# Mutating an antibody Fv against a helix-turn-helix domain-containing protein

Target, a helix-turn-helix domain-containing protein: MEIISISVKVFDTLAKRVEDIEEKAERLYRRQEDLGLKKWLDNQDVCEILDITKRTLQSYREKGLLPYSRIEHKIRYKQEDVQKLLQSSAHQSKKM

Starting Fv, with heavy (HC) and light (LC) chains each numbered sequentially: VH: EVQLVQSGAEVKKPGASVKVSCKASGYTLQSRMIHWVRQAPGQGLEWIGGIHSFFGLRVYRRKFQGRVTMTADTSTSTVYMELSSLRSEDTAVYYCARQSRHKYLDVWGQGTLVTVSS VL: DVQVTQSPSSLSASVGDRVTITCRSSQSLLELFESYDFSWYLHKPGKAPQLLIYETSKRASGVPDRFSGSGSGTDFTLTISSLQPEDFATYYCMQSFLMYSQFGQGTKVEIK

Structure prediction before any mutation:
């Protein structure tokens, strides 16, 4: 059936475009790393690194576990503060 | 196919250092964290630490803090673990493992035997 | 330093038996970080560890249906519903939070 064949072809084209967008996004992250510019992280970056939800990340801000800054009404995190959280959590004490 | 291929067995004397390599293929090294895990003879699996090369982040288990260094060479898709001030208790098989996009280890290297003997 | 406690340390069983292995973690880590996960690994001498269960209860690709994981809060369980000859191995749980990971002590499953 040619109509079904055309529908499958359109679907495959859309799937390829999504894949291309994902590849471009990955290349931009690599380019930023190559330039040594990743000193500031946004909410999405931190959620990806820690594999946590934005709600959980908000809780970390409220608890004072992770320092943050507001820059042009957007929340940003220093890479070094994320590193400090990670290393201090590896040395956990009962005073949590 | 995603693979992690480690360097060969090492024999070291107490007080020396060892540097084990883990070459990644089939994916972009920077996209996933790499963990190091060891097993000494007759013992269980012991997590040593991990490195996320894209974000420049490193976490080491407390007992290894100060003796272990993890580095990455993105141009060769290789991660290194260096353990210094070796003791006989460091005799073990050392594994590298890739973290999935979530909190589990989905691909493992073949292991590297490090023997520390006087 | 908070540890993941795995039990039993060893067990003897026959082909066809139902085997249950448990892990327990710290309540204080759950309360502080609000997020962590458990995974289960099989390890045979001379081979790399193999992922069995991730995200508490999801089977990894190629893992037989006889393996199941469950749990909530601080208590987690791996169950092998009908033990097969290839299942005699050492099993490890692993707790993960942030970038930190921690294995249980392991459970050696031996043929009786």
């Amino acid at each position: 059936m040619e109509i079904i064949s055309i529908s499958v072809k359109v679907f495959d084209t859309l799937a390829k475009r999504v894949e291309d967008i994902e590849e471009k996004a990955e290349r931009l992250y690599r380019r930023q790393e190559d330039l040594g510019l990743k000193k500031w992280l946004d909410n999405q970056d931190v959620c990806e690194i820690l594999d946590i939800t934005k709600r959980t990340l908000q809780s970390y801000r409220e608890k004072g576990l992770l320092p943050y800054s507001r820059i042009e009404h957007k929340i940003r995190y220093k890479q070094e503060d994320v590193q400090k959280l990670l290393q201090s959590s590896a040395h956990q004490s009962k005073k949590m | 196919e995603v693979q992690l291929v480690q360097s060969g067995a090492e024999v070291k004397k107490p007080g020396a250092s060892v540097k084990v390599s883990c070459k990644a293929s089939g994916y972009t090294l920077q996209s996933r964290m790499i963990h190091w895990v060891r097993q000494a003879p007759g013992q269980g699996l012991e997590w040593i630490g991990g490195i996320h090369s894209f974000f420049g982040l490193r976490v080491y288990r407390r007992k290894f803090q100060g003796r272990v260094t993890m580095t990455a060479d993105t141009s060769t898709s290789t991660v290194y673990m260096e353990l210094s001030s070796l003791r006989s208790e460091d005799t073990a098989v050392y594994y590298c493992a890739r973290q999935s996009r979530h909190k589990y280890l989905d691909v493992w290297g073949q292991g590297t035997l490090v023997t520390v003997s006087s | 330093d908070v540890q993941v406690t795995q039990s039993p340390s060893s067990l003897s069983a026959s082909v066809g038996d139902r085997v249950t292995i448990t892990c327990r973690s710290s309540q204080s880590l759950l309360e502080l970080f609000e997020s962590y996960d458990f995974s289960w690994y099989l390890h045979k001498p001379g081979k790399a560890p193999q992922l069995l269960i991730y995200e508490t209860s999801k089977r990894a690709s190629g893992v037989p249906d006889r393996f199941s994981g469950s749990g909530s809060g601080t208590d987690f369980t791996l169950t092998i519903s009908s033990l097969q000859p290839e299942d005699f191995a050492t099993y490890y749980c692993m707790q993960s939070f942030l970038m930190y990971s921690q294995f249980g002590q392991g459970t050696k499953v031996e043929i009786k």

All structures and binding outcomes here were predicted by computation rather than measured.

## LC E31D

LC E31D produced essentially unaltered predicted binding. In CDR-L1, Glu31 had hydrogen-bonded through its backbone to target Lys63. The mutant, with its shorter aspartate, could not be placed reliably, so the tie had no structural explanation. The starting Fv remained the working design.

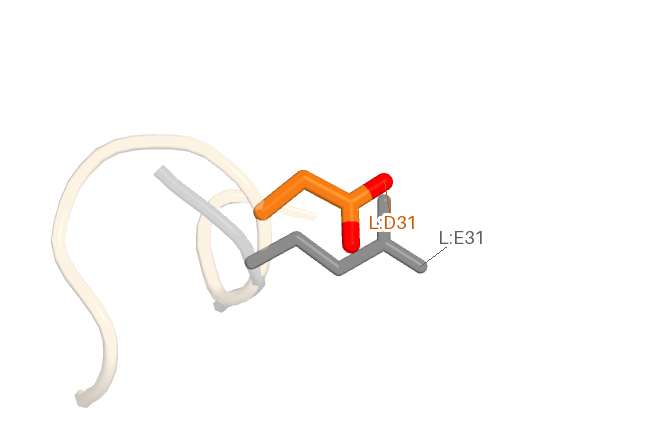
LC E31D, with the old side chain gray and the new orange; target residues, blue in other close-ups, are too distant to appear. Dashes in these pictures mark polar contacts in a single prediction; the text counts only contacts that most of the models share.

## HC F55Y

The modeled complex suggested that HC F55Y tightened binding greatly. In CDR-H2, Phe55 had rested against target Leu41, Asp45 and Ile49, with its backbone hydrogen-bonded to Gln79. Tyrosine kept these contacts and added hydrogen bonds to target Asp45 and Glu48.

The hydroxyl may have helped in this background, but the pose also shifted and LC Phe33 reached target Met96, leaving the source of the gain uncertain. This mutant became the working design.

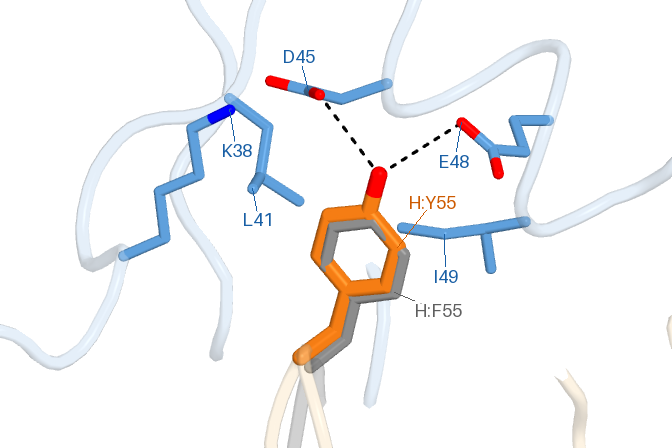
HC F55Y with target Lys38, Leu41, Asp45, Glu48 and Ile49.

## LC L32E

With LC L32E, the complex was predicted to form about as readily as before. Leucine and glutamate both lay against target Lys95, and the added negative charge formed no salt bridge. This CDR-L1 position seemed tolerant, and the mutation was not kept.

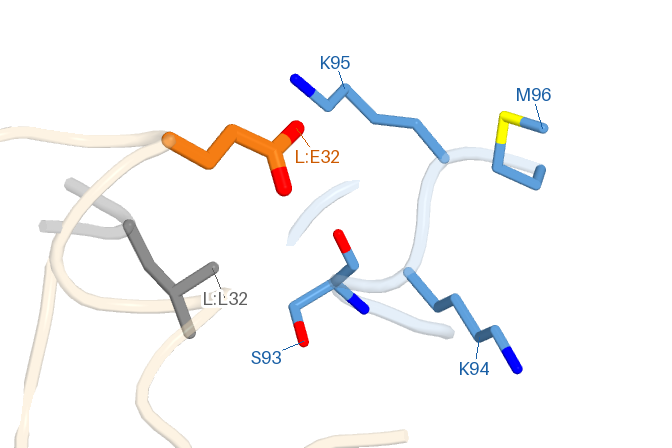
LC L32E beside target Ser93, Lys94, Lys95 and Met96.

## HC L57N

For the HC L57N mutant, predicted binding deteriorated sharply. Leu57 of CDR-H2 had nestled among the target's helical residues Ile49, Gln79, Val82, Gln83 and Leu86. The mutant gave no trustworthy pose, but asparagine's polar amide presumably suited this largely nonpolar packing poorly. Leucine stayed.

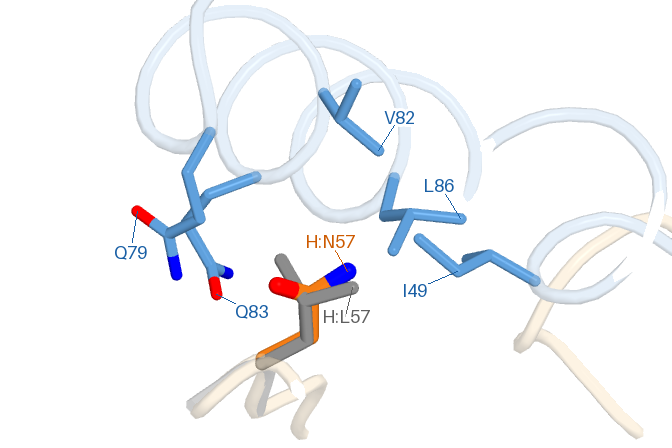
HC L57N, overlaid on the working design's pose, with target Ile49, Gln79, Val82, Gln83 and Leu86.

## HC L57Y

With HC L57Y in place, the target was predicted to be engaged less well than by the working design. Tyrosine touched the same residues as leucine and added a hydrogen bond to the backbone of target Gln79. However, the binder moved, and HC Tyr55 and Gly56 lost their backbone hydrogen bonds to that residue. The larger ring probably displaced the loop, and the mutation was dropped.

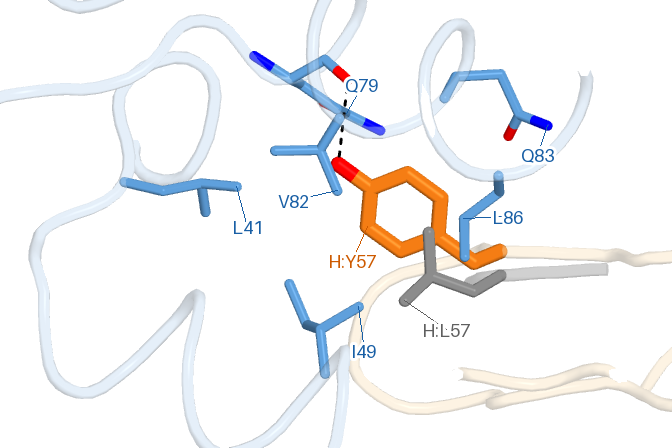
HC L57Y among target Ile49, Gln79, Val82, Gln83 and Leu86.

## LC E31W

Once LC E31W was introduced, the modeled interaction weakened. In the working design, Glu31 had only grazed target Lys95, whereas tryptophan contacted target Met96 and made a backbone hydrogen bond to Lys63. The pose changed, though, and LC Phe33 lost its own Met96 contact and its backbone hydrogen bond to target Tyr60. The indole's gains seemingly came at a neighbor's expense, and glutamate was retained.

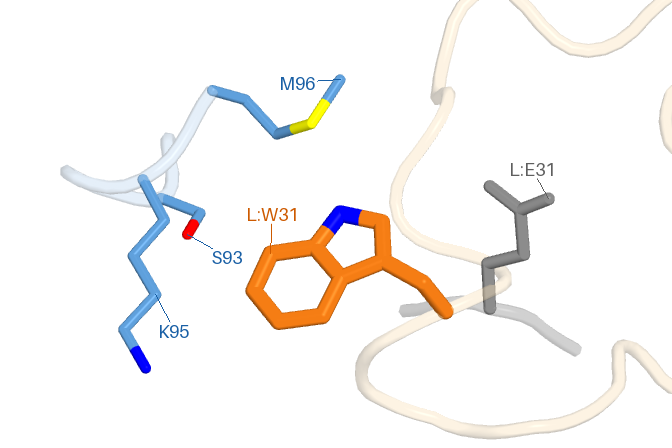
LC E31W near target Ser93, Lys95 and Met96, with the earlier binder overlaid on the new pose.

## HC Y55R

What HC Y55R produced was far weaker predicted binding. Tyrosine had covered target Leu41, Asp45 and Ile49 and hydrogen-bonded to Asp45 and Glu48. Arginine could in principle pair with those acids, yet no dependable pose emerged. A positive charge apparently could not replace aromatic packing, so Tyr55 stayed.

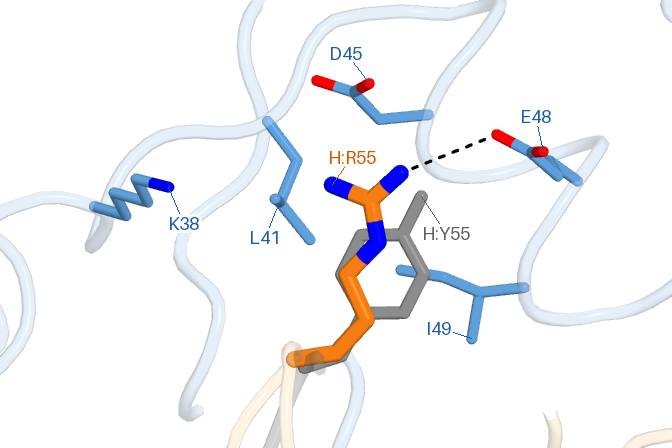
HC Y55R with target Lys38, Leu41, Asp45, Glu48 and Ile49.

## LC L98E

The model suggested that LC L98E loosened binding relative to the working design. Leu98 of CDR-L3 had leaned on target Leu50, Tyr60 and Leu86. Glutamate kept only Leu50 of these and hydrogen-bonded to target Ser89. The binder also shifted, separating HC His102 from target Asp51. Placing a carboxylate against hydrophobic side chains was probably costly, and the mutant was set aside.

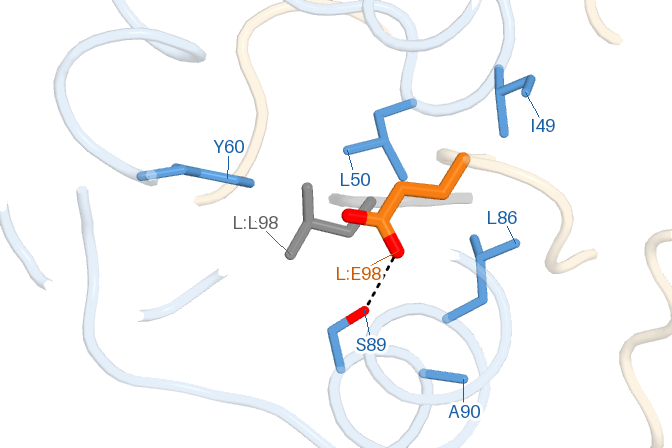
LC L98E facing target Leu50, Tyr60, Leu86 and Ser89.

## HC M33W

When the binder underwent HC M33W, its complex was predicted to form more readily. Met33 of CDR-H1 had made no consistent target contact. Tryptophan reached target Leu86 and hydrogen-bonded to the backbone of Ile49.

An indole offers both a broad nonpolar face and an NH donor, which plausibly outweighed losses elsewhere, including the hydrogen bond from HC His102 to target Asp51. The mutation joined HC F55Y in the working design.

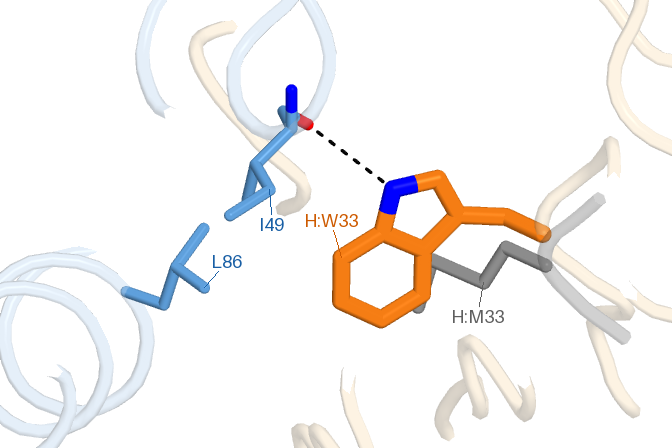
HC M33W with target Ile49 and Leu86.

## HC L57W

For the HC L57W mutant, computed binding fell steeply. Leucine had been touching target Ile49, Gln79 and Gln83, and tryptophan added Val82 and Leu86. Meanwhile, HC Trp33 lost its hydrogen bond to target Ile49, and HC Tyr55 lost its contact with target Leu41 and its hydrogen bond to Asp45. The bulky ring likely crowded its neighbors, and leucine was kept.

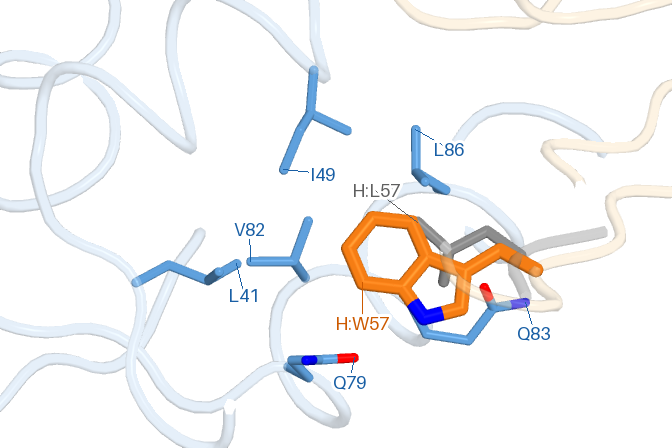
HC L57W among target Ile49, Gln79, Val82, Gln83 and Leu86, with the earlier binder overlaid on the new pose.

## LC M99V

With LC M99V in place, predicted engagement of the target improved. Both side chains contacted target Leu86 from CDR-L3, while elsewhere LC Glu31 gained a backbone hydrogen bond to target Lys63. The local contacts did not explain the improvement, although compact valine may have had less flexibility to lose on binding. The mutation was carried forward.

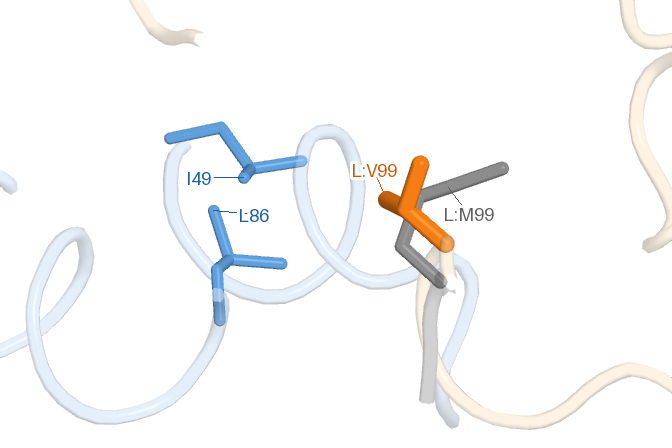
LC M99V beside target Ile49 and Leu86.

## LC F97P

After LC F97P was introduced, the modeled interaction persisted at about the same strength. Phe97 of CDR-L3 had merely brushed target Ser89, and proline made no lasting contact. HC Lys103 lost its salt bridge to target Asp51, while HC His102 gained a backbone hydrogen bond there. The ring appeared dispensable, but the working design stayed unchanged.

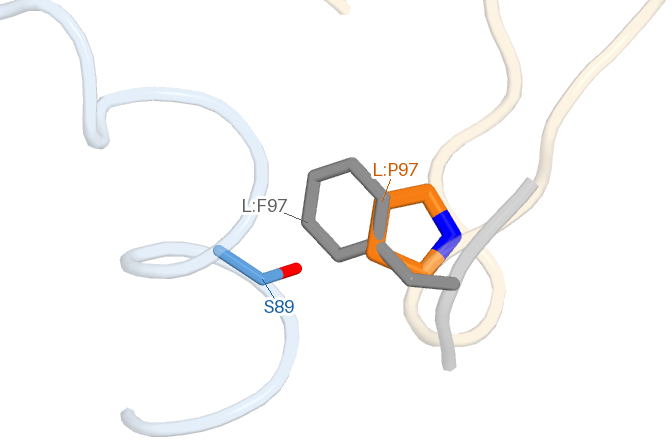
LC F97P near target Ser89.

## HC Y55F

Restoring phenylalanine through HC Y55F produced little change in predicted binding. The hydrogen bond to target Asp45 disappeared, while packing against Leu41, Asp45 and Ile49 and the backbone bond to Gln79 survived.

With HC Trp33 and LC Val99 present, the ring alone seemed sufficient. The contacts did not settle why tyrosine had helped so much earlier, but a mutation's value can depend on its background. The working design kept Tyr55.

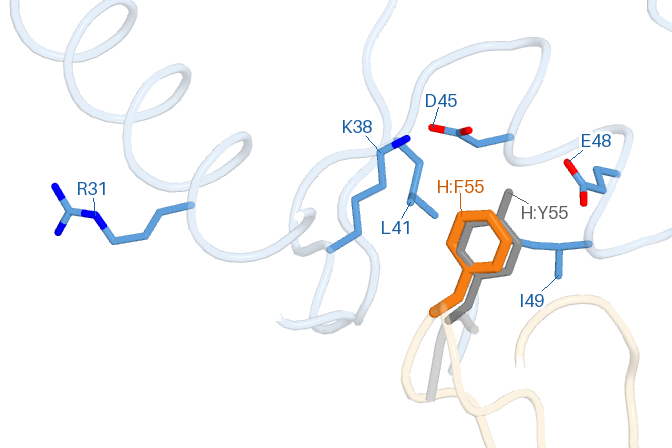
HC Y55F with target Leu41, Asp45, Glu48 and Ile49.

## LC Y100I

The modeled complex indicated that LC Y100I did not appreciably change binding. Tyr100 of CDR-L3 had sat against target Ala90, and isoleucine touched both Ala90 and Ser89. An aliphatic side chain apparently served as well as a ring, and the mutation was not adopted.

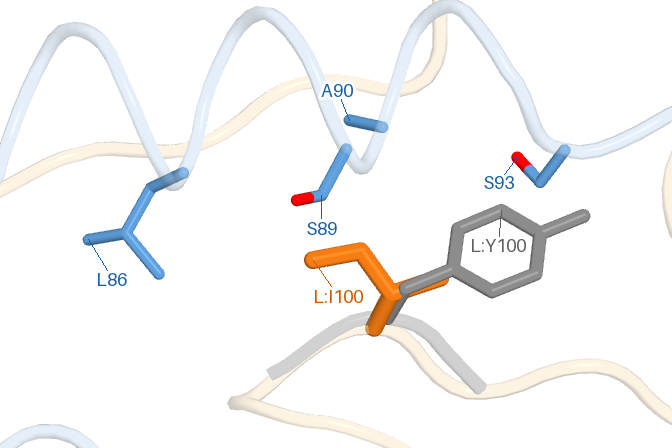
LC Y100I near target Leu86, Ser89, Ala90 and Ser93.

## HC V59S

Carrying HC V59S, the binder was expected to form its complex about as readily as the working design. Val59 of CDR-H2 had pressed against target Leu86, whereas serine only skimmed Leu86 and Ala90. HC framework residues Tyr60 and Gln65 also lost hydrogen bonds to target Gln87. These contacts seemingly contributed little, and valine remained.

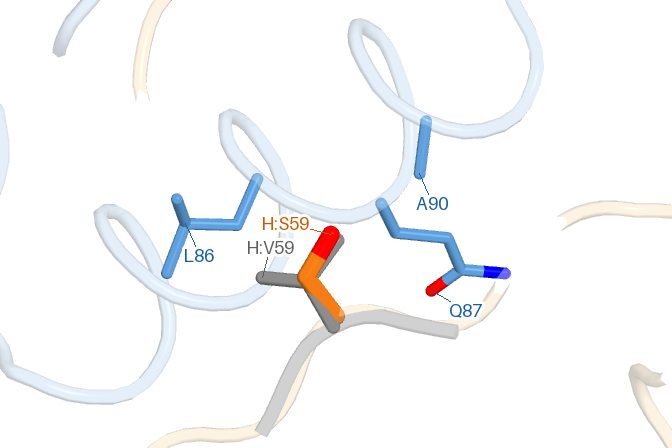
HC V59S beside target Leu86, Gln87 and Ala90.

## HC M33W, HC F55Y and LC M99V together

The best design overall combined these three mutations. Its predicted binding was far better than that of the starting Fv, and its interface was modeled with moderate confidence.

Final sequence: VH: EVQLVQSGAEVKKPGASVKVSCKASGYTLQSRWIHWVRQAPGQGLEWIGGIHSFYGLRVYRRKFQGRVTMTADTSTSTVYMELSSLRSEDTAVYYCARQSRHKYLDVWGQGTLVTVSS VL: DVQVTQSPSSLSASVGDRVTITCRSSQSLLELFESYDFSWYLHKPGKAPQLLIYETSKRASGVPDRFSGSGSGTDFTLTISSLQPEDFATYYCMQSFLVYSQFGQGTKVEIK

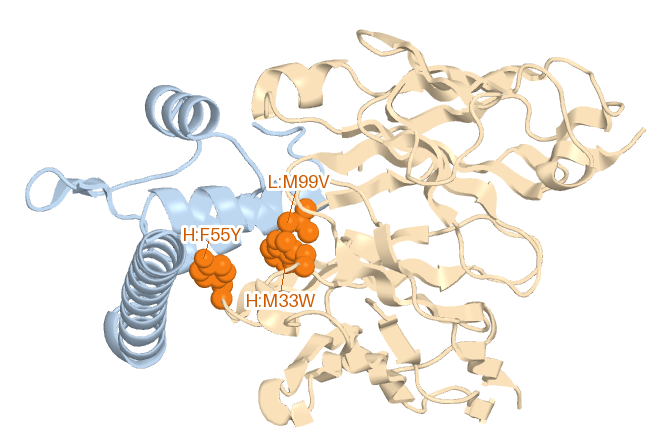
The final complex, with the target pale blue, the binder pale orange, and HC Trp33, HC Tyr55 and LC Val99 as orange spheres.

## What the target wanted from a binder

The predictions favored well-fitted nonpolar packing around target Ile49, Leu50 and Leu86. On the HC, this meant an aromatic ring at position 55, leucine at 57, and tryptophan at 33 to combine packing with a hydrogen bond to the target backbone. On the LC, it meant leucine at 98 and compact valine at 99. HC position 59 and LC positions 32, 97 and 100 each tolerated the one replacement tried.

The predictions disfavored arginine at HC 55, glutamate at LC 98, tryptophan at LC 31, and either a polar amide or a large ring at HC 57. Added bulk was favored where it reached the target from a previously idle position, but not where it seemed to crowd an existing fit.